The target is a bacterial YbhB/YbcL family Raf kinase inhibitor-like protein.

Target sequence: MDISSPAFNDGGFIPDNYTCTSYNLSPPLKWDDVPAGTESFALICDDPDAPFGTWVHWVIFNIPKDVRSLDENVLKVSHLDNGIMQGINSFGKFGYGGPCPPPGSAHHYFFKLYALDKNLRITGEITGEKLISAIKGHILEETQLVGLYRR

Starting binder: DEARREAFREAFENFKRLYLPLAAKASSLEEMFAVMEFLMWQFEPEMRRDGVDVEEFRRAFEAEVREQARRRR

Co-folded model of the target and the binder:
């Protein structure tokens, strides 16, 4: 399984449009080579370089098994079309919050995609940590796309 | 106006809610302010879009940081 973006290369810089310095849109993503037995996908974007612990930028899950891409600018709500759900990021909001590092060295932003053997039944607000705990034992494969950003 | 005061209040409460767990790990006033500065970088663009006066917000939250430090002594 491979995840990529038409907007930036793996290990490349994330364009300003997908960061707090401009429109703060979620980037477009696509993936392929999905393992047999996949029933849903989950994705977490996080920054382990943040000075006070890993900063979670995006929690999205229950992506249907036949979906192979997300367009840019996913709505910042808890419930999307087709049963897709989003959790609370470290900014305290649903959906995507873009790179917003302090001035200095570039930070690494990991877009981690998980192919899961089930749909998740989750009520209430979920964080990245809670999502990871819920999917343990259900991950068929994981892949990542790394973006860089600095200001 | 009333809309701007409500936006300020909501931003302050959300900022404080995120601040407290991070600052709980701080061992000095300097580190407590470093947490505030990190969060200011994260939220300043949104504050400006929402009509929150960022300099007024900074001054108000600096007072909160000092109050939190006093409670620890």
């Amino acid at each position: 399984m491979d995840i990529s973006s038409p907007a930036f290369n793996d290990g490349g810089f994330i364009p300003d449009n997908y960061t707090c310095t401009s429109y703060n849109l979620s980037p477009p993503l696509k993936w392929d080579d999905v393992p047999a037995g996949t029933e849903s996908f989950a994705l977490i974007c996080d920054d382990p370089d943040a000075p006070f612990g890993t900063w979670v930028h995006w929690v999205i899950f229950n992506i249907p098994k036949d979906v192979r891409s997300l367009d840019e600018n996913v709505l910042k709500v808890s419930h999307l079309d087709n049963g897709i759900m989003q959790g609370i990021n470290s900014f305290g909001k649903f959906g995507y919050g873009g790179p917003c590092p302090p001035p200095g060295s570039a930070h690494h932003y990991f877009f981690k995609l998980y192919a899961l053997d089930k749909n998740l039944r989750i009520t209430g607000e979920i964080t990245g940590e809670k999502l990871i705990s819920a999917i343990k034992g259900h991950i068929l494969e994981e892949t990542q796309l790394v973006g860089l950003y600095r200001r | 106006d009333e809309a701007r005061r409500e936006a300020f209040r909501e931003a302050f409460e959300n900022f404080k809610r995120l601040y407290l767990p991070l600052a709980a790990k701080a061992s000095s006033l300097e580190e407590m302010f470093a947490v505030m500065e990190f969060l200011m970088w994260q939220f300043e663009p949104e504050m400006r879009r929402d009509g929150v006066d960022v300099e007024e917000f900074r001054r108000a939250f600096e007072a909160e940081v000092r109050e939190q430090a006093r409670r620890r002594r």

Every structure and binding effect described here is inferred by computation, and none has been measured.

Would mutating the binder's Val35 to Arg, Leu39 to Gln and Gln42 to Phe strengthen its predicted grip? No, it weakens it greatly, and the starting design remains the incumbent. Originally, Val35 rests against the target's Phe52 and Leu39 against its Trp55, while Gln42 meets its Phe91 and hydrogen-bonds to its Cys100 backbone. The candidate cannot be placed reliably. Polar groups facing aromatic rings, or added bulk at 42, could be responsible.

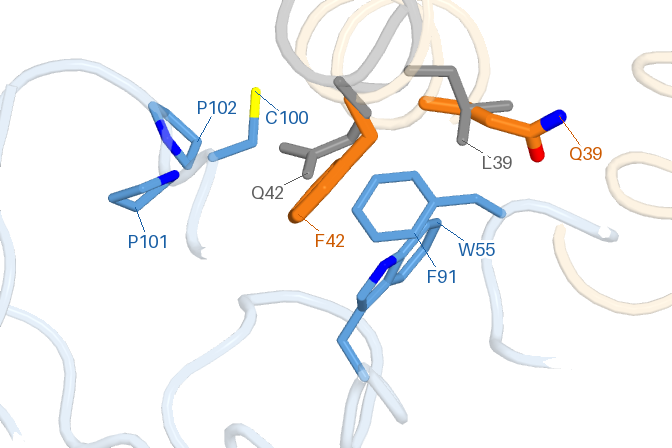
Gln42 to Phe and Leu39 to Gln, with old side chains gray, new ones orange, and target residues including Trp55, Phe91 and Cys100 blue. Here and below, any dashes link polar atoms that lie close in one sampled model; the text follows the consensus of the predictions, so the two can differ.

Does Ser27 to Lys reduce the binder's predicted affinity? No, it leaves it about as is, and the incumbent stays. Neither side chain at this loop position keeps in contact with the target, so the added charge presumably just meets water.

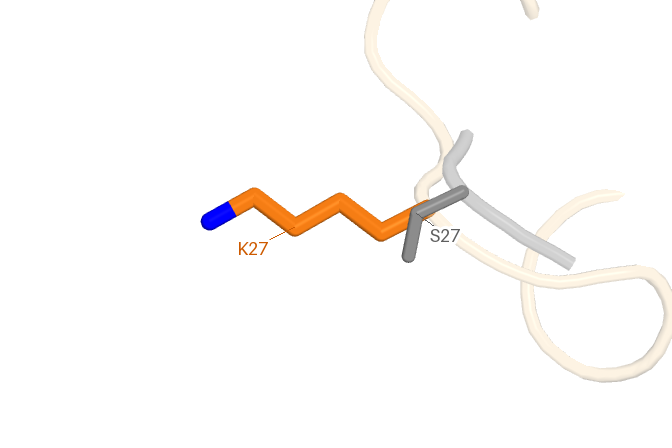
Ser27 to Lys, with no target residue near enough to draw.

A quick check on Glu46 to Asn: predicted gain, loss or wash? A loss. Glu46, on the binder's second helix, forms a salt bridge with the target's Lys93. Asparagine is shorter and uncharged and finds no lasting partner, which suggests that the charge pair is useful.

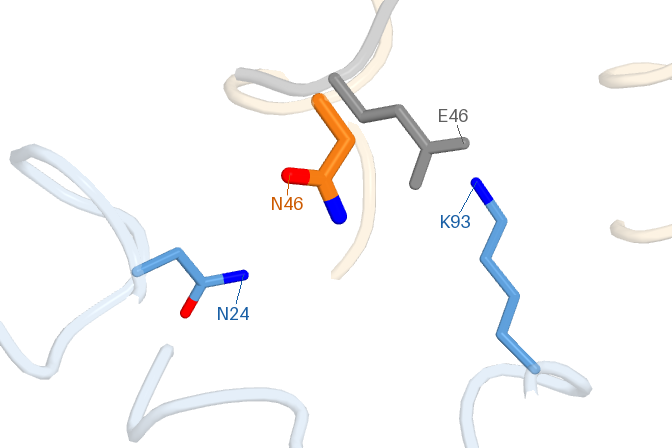
Glu46 to Asn, beside the target's Asn24 and Lys93.

Does Gln42 to Trp do anything to predicted binding? Yes, it weakens it. Tryptophan keeps contact with the target's Phe91 and Cys100 and reaches its Trp55 and His57, and the binder's Leu22 now meets Trp55 too. But the hydrogen bond to Cys100 goes, and the binder's Phe38 loses the target's Pro102. The large ring may be wedging its neighbors out of place.

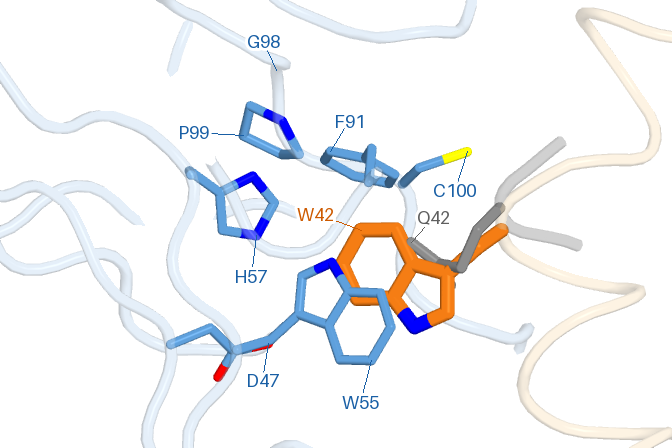
Gln42 to Trp, among target residues including Trp55, His57, Phe91 and Cys100.

Is the candidate with Val35 to Leu, Phe43 to Gln and Arg49 to Gln predicted to bind more strongly or more weakly than the incumbent? Much more weakly. In the incumbent, Val35 meets the target's Phe52, Phe43 lies against its Phe91, and Arg49 grazes its Cys20 and Ser22. The candidate has no trustworthy bound arrangement. Losing the aromatic pairing at 43 is a plausible cause, though the mutations cannot be separated.

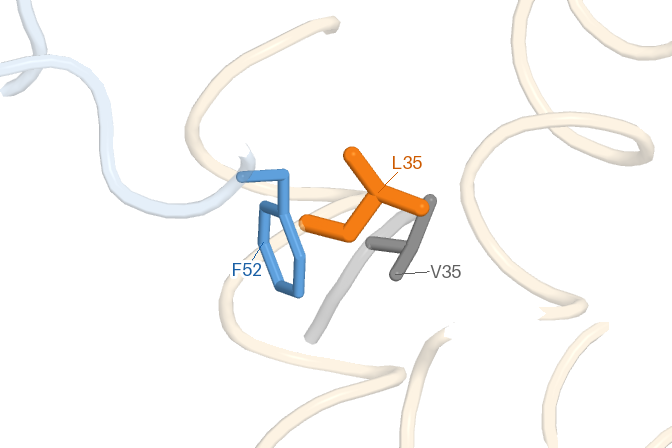
Val35 to Leu, next to the target's Phe52.

True or false: Gln42 to Thr makes the binder weaker in the model. False; binding barely shifts, and the incumbent stays. Threonine gives up the hydrogen bond to the target's Cys100 and settles against its Trp55 and Phe91. Apparently that bond is dispensable, at least when the replacement is compact.

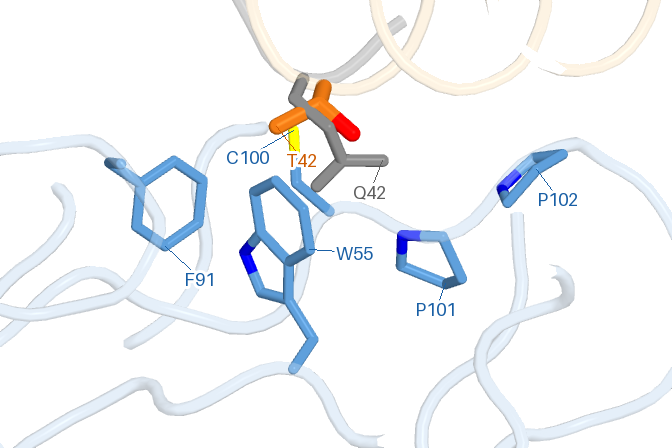
Gln42 to Thr, with the target's Trp55, Phe91 and Cys100 to Pro102.

Would Pro21 to Arg, Pro45 to Phe and Ala60 to Arg tighten the modelled grip? Yes, and this candidate becomes the incumbent, carrying all three forward. Positions 21 and 60, on the binder's first and third helices, have no persistent target contact before or after. On the second helix, Pro45 touches only the target's Cys20, whereas phenylalanine also reaches its Thr21 and Arg151. That broader coverage may help, but so may removing prolines, which interrupt helical hydrogen bonding. No single mutation can claim the gain.

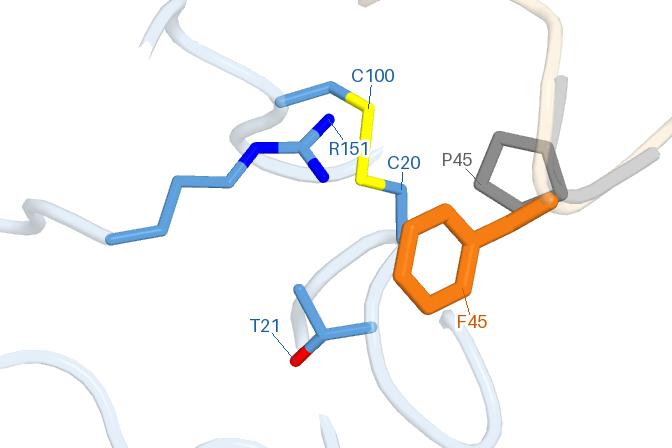
Pro45 to Phe, with the target's Cys20, Thr21, Cys100 and Arg151.

Does Glu46 to Pro reduce predicted affinity? Yes, it does. The salt bridge to the target's Lys93 disappears, and nothing replaces it. Proline may also strain the helix, but since asparagine fares worse here too, the missing negative charge is the simplest shared explanation.

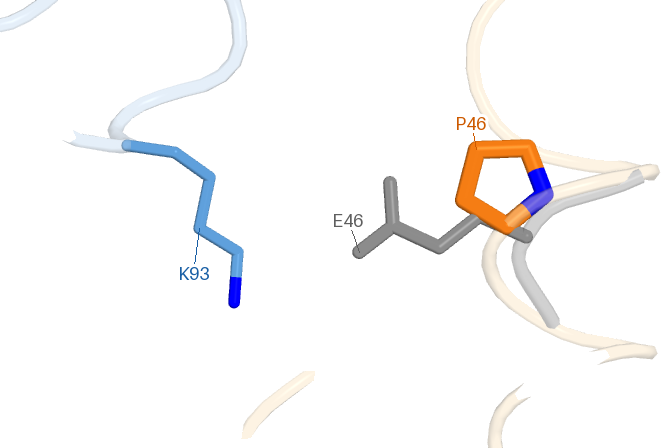
Glu46 to Pro, near the target's Lys93.

What about Gln42 to Ala: gain, loss or wash in the prediction? A gain, and Ala42 joins the incumbent. Just before this mutation, the glutamine presses against the target's Trp55, Phe91 and Cys100, no longer showing its hydrogen bond. Alanine only brushes Phe91 and Cys100, so added contact cannot explain the result. Perhaps a small side chain lets the helix seat more comfortably and avoids burying an unpaired amide.

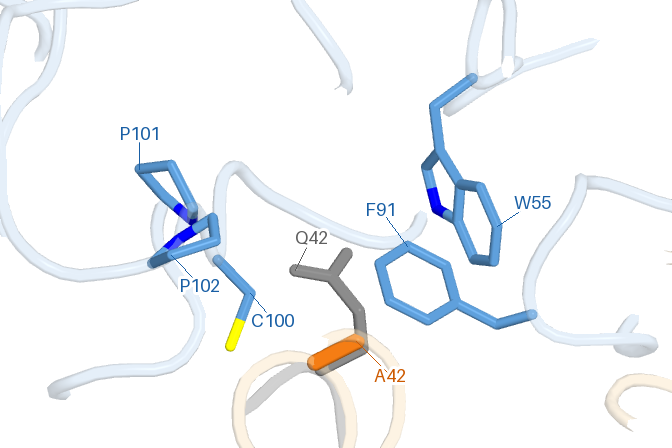
Gln42 to Ala, with the target's Trp55, Phe91 and Cys100 to Pro102.

Do Leu22 to Gln, Phe38 to Asn and Arg49 to Ser do anything to computed binding? Yes, they weaken it sharply. The binder's Phe38 spans the target's Pro51, Phe52, Trp55 and Pro102, while asparagine retains only Pro51 and Phe52. Position 22 shifts from the target's Trp55 to its Phe52, and position 49 loses a hydrogen bond to its Ser22 backbone. The binder's Ala42 picks up Trp55, evidently without making up the difference. Polar amides probably suit this hydrophobic patch poorly, although the lost hydrogen bond could also matter.

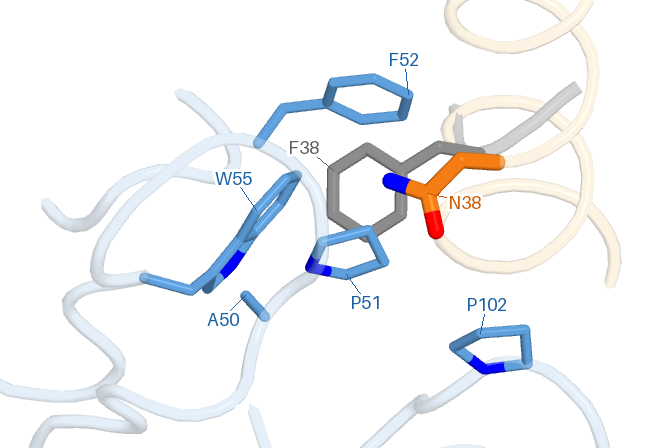
Phe38 to Asn, facing the target's Ala50, Pro51, Phe52, Trp55 and Pro102.

Is the Phe33 to Leu candidate expected to be stronger or weaker than the incumbent? Neither; it is about on par and is not kept. Although it sits on the binder's second helix, neither residue steadily engages the target, and leucine preserves the position's hydrophobic character.

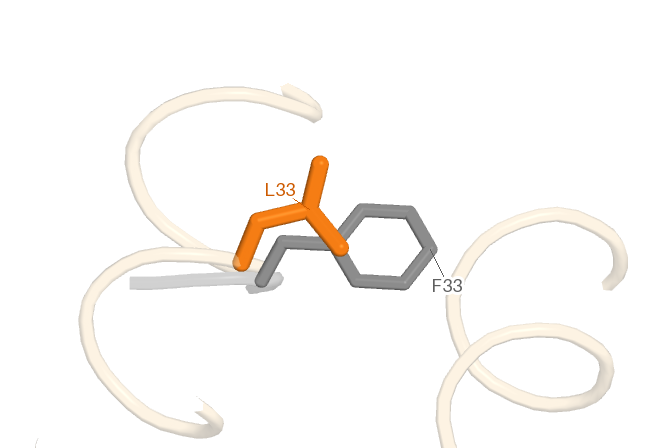
Phe33 to Leu, with no target residue within drawing range.

True or false: Leu18 to Ile lowers predicted binding. False, it raises it, and this candidate takes over as the incumbent. From the binder's first helix, leucine meets the target's Phe91, while isoleucine meets both Phe91 and Trp55. The two side chains have the same atoms but branch differently, so the benefit probably comes from a closer fit to these rings.

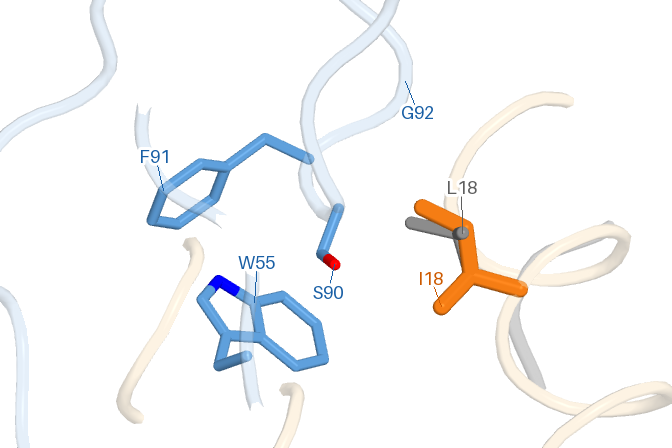
Leu18 to Ile, with the target's Trp55, Ser90, Phe91 and Gly92.

Would Ala42 to Leu strengthen the computed grip? No, it weakens it. Where alanine skims the target's Phe91 and Cys100, leucine leans fully on both and on its Trp55. Hydrophobic chemistry looks appropriate here, but the space seems too tight for this much of it.

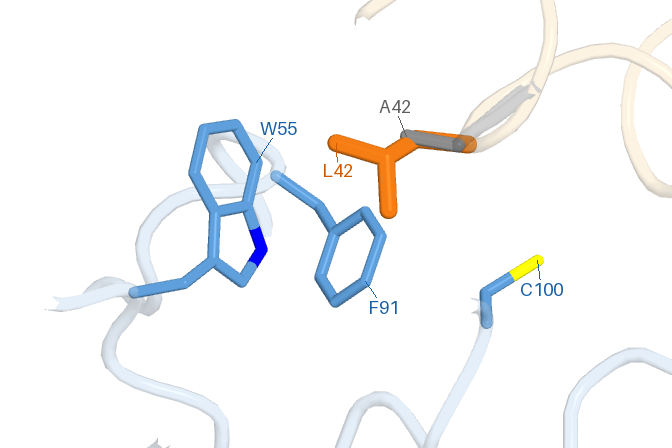
Ala42 to Leu, among the target's Trp55, Phe91 and Cys100.

Do Arg17 to Lys, Phe38 to Asn and Leu39 to Glu reduce predicted affinity? Yes, severely, and no dependable complex emerges. In the incumbent, Arg17 only grazes the target's Gly92, but Phe38 covers the patch around its Phe52 and Trp55, and Leu39 also meets Trp55. Burying an amide and a negative charge there would be costly, making those mutations likelier causes than the conservative one at 17.

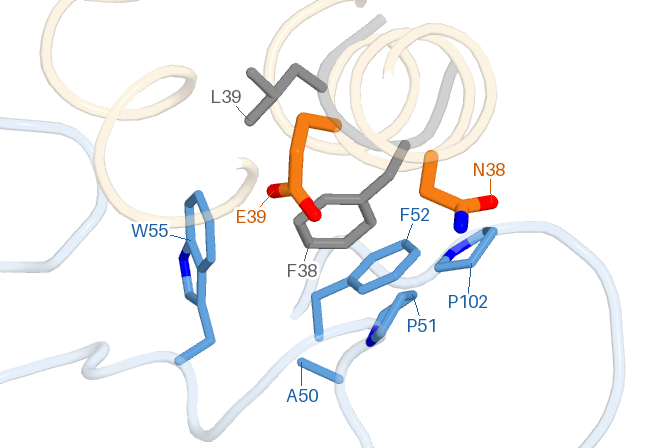
Phe38 to Asn and Leu39 to Glu, with the target's Ala50, Pro51, Phe52, Trp55 and Pro102.

Now Trp41 to Phe: is that a modelled gain, loss or wash? A wash, so Trp41 stays. Both rings lie against the target's Pro102 and Pro103, as aromatic faces often do with proline. Phenylalanine gives up side-chain contact with the target's Arg151, but the backbone hydrogen bond to that residue survives. The smaller ring appears sufficient.

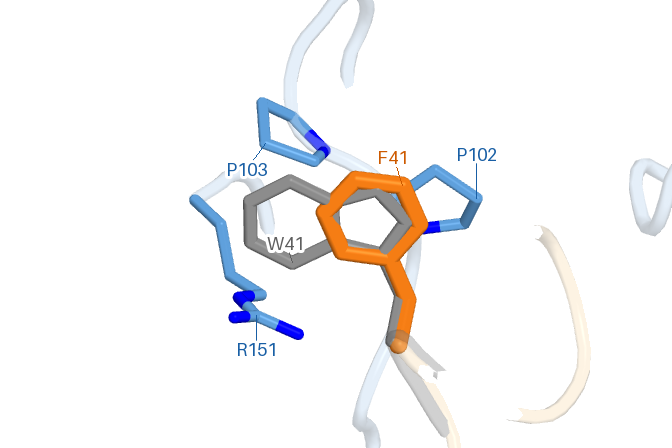
Trp41 to Phe, beside the target's Pro102, Pro103 and Arg151.

Do Asn14 to His, Leu22 to Ile and Phe38 to Trp change predicted binding at all? Not really, and the incumbent holds. Histidine keeps the hydrogen bond from Asn14 to the target's Phe91 backbone and adds contact with its Gly92. Isoleucine keeps the target's Phe52 and adds its Trp55, while tryptophan keeps the partners of Phe38 and adds its Ala50. Each mutation preserves the original role, which may explain the tolerance, though opposing effects could be cancelling.

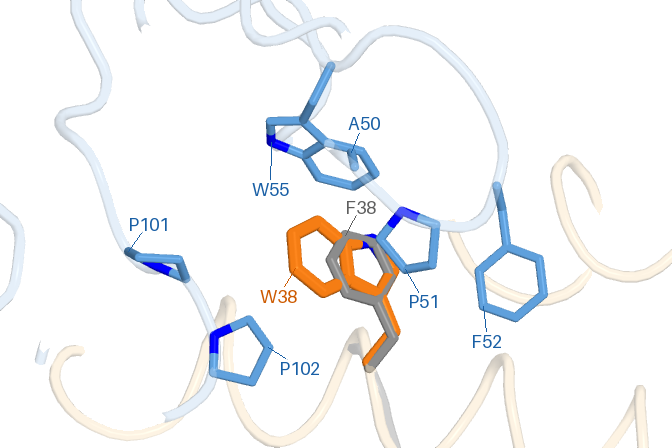
Phe38 to Trp, with target residues including Ala50, Pro51, Phe52, Trp55 and Pro102.

Is the Arg17 to Thr candidate stronger or weaker than the incumbent in the model? Neither, and Arg17 stays. Threonine loses the arginine's glancing contact with the target's Gly92, which apparently contributes little.

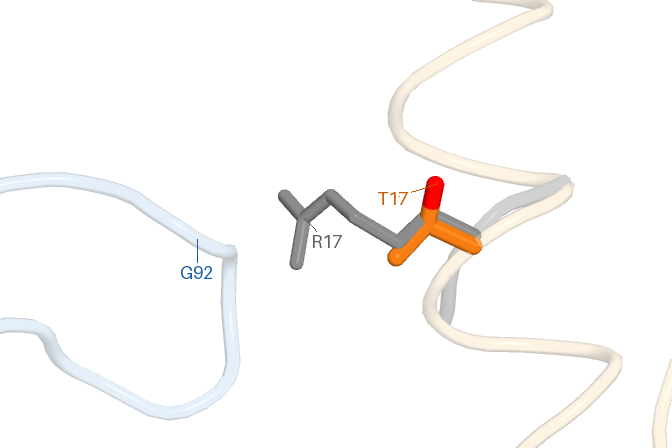
Arg17 to Thr, near the target's Gly92.

True or false: Ala42 to Trp makes for a weaker predicted binder. True, and by a wide margin. Alanine's light touch on the target's Phe91 and Cys100 becomes full contact with these and with its Trp55 and His57. Yet the binder's Phe38 again loses the target's Pro102, as it did when tryptophan replaced glutamine. The repetition supports the idea that bulk here disturbs the surrounding fit.

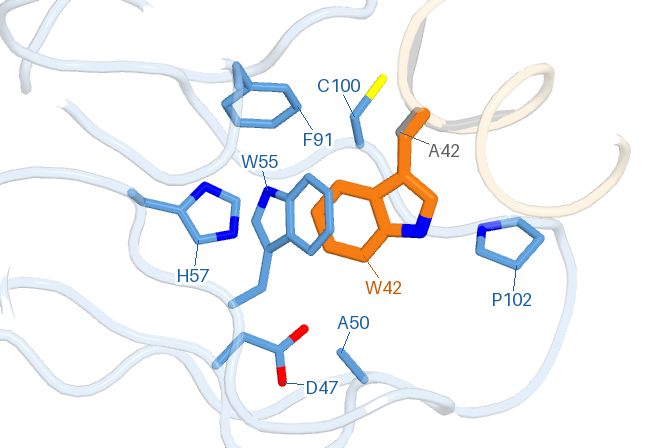
Ala42 to Trp, among target residues including Trp55, His57, Phe91, Cys100 and Pro102.

The best design overall carries Leu18 to Ile, Pro21 to Arg, Gln42 to Ala, Pro45 to Phe and Ala60 to Arg. It is predicted to bind far better than the starting design, with a confidently modelled interface.

Final binder: DEARREAFREAFENFKRIYLRLAAKASSLEEMFAVMEFLMWAFEFEMRRDGVDVEEFRRRFEAEVREQARRRR

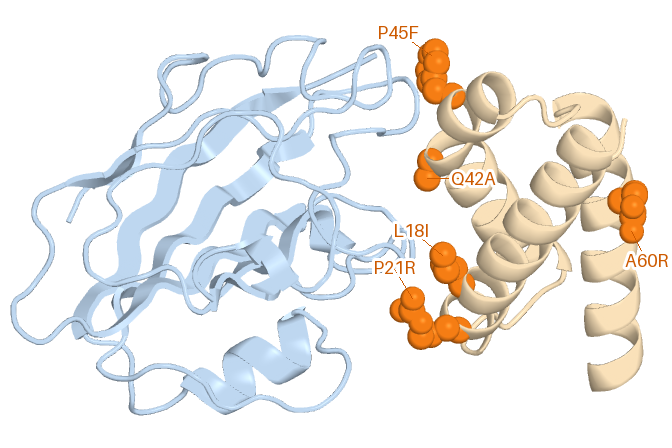
The final complex, with the target pale blue, the binder pale orange, and side chains that differ from the start as orange spheres.

So what does this target want from a binder? The predictions favor hydrophobic side chains over its Phe52, Trp55 and Phe91, supplied by the binder's Ile18, Leu22, Val35, Phe38, Leu39 and Phe43. They favor an aromatic ring at 41 against the target's Pro102 and Pro103, and an acid at 46 opposite its Lys93. The binder's Phe45 covers the target's Cys20, Thr21 and Arg151, while its Asn14 and Arg49 hydrogen-bond to the target backbone, although none of these was tested alone.

At binder position 42 the predictions favor a small side chain, with alanine the best tried, and disfavor leucine and tryptophan despite their extra contacts. They also argue against removing the charge at 46 and, on the evidence of combined mutations only, against polar or charged residues in the hydrophobic patch, particularly at 38 and 39.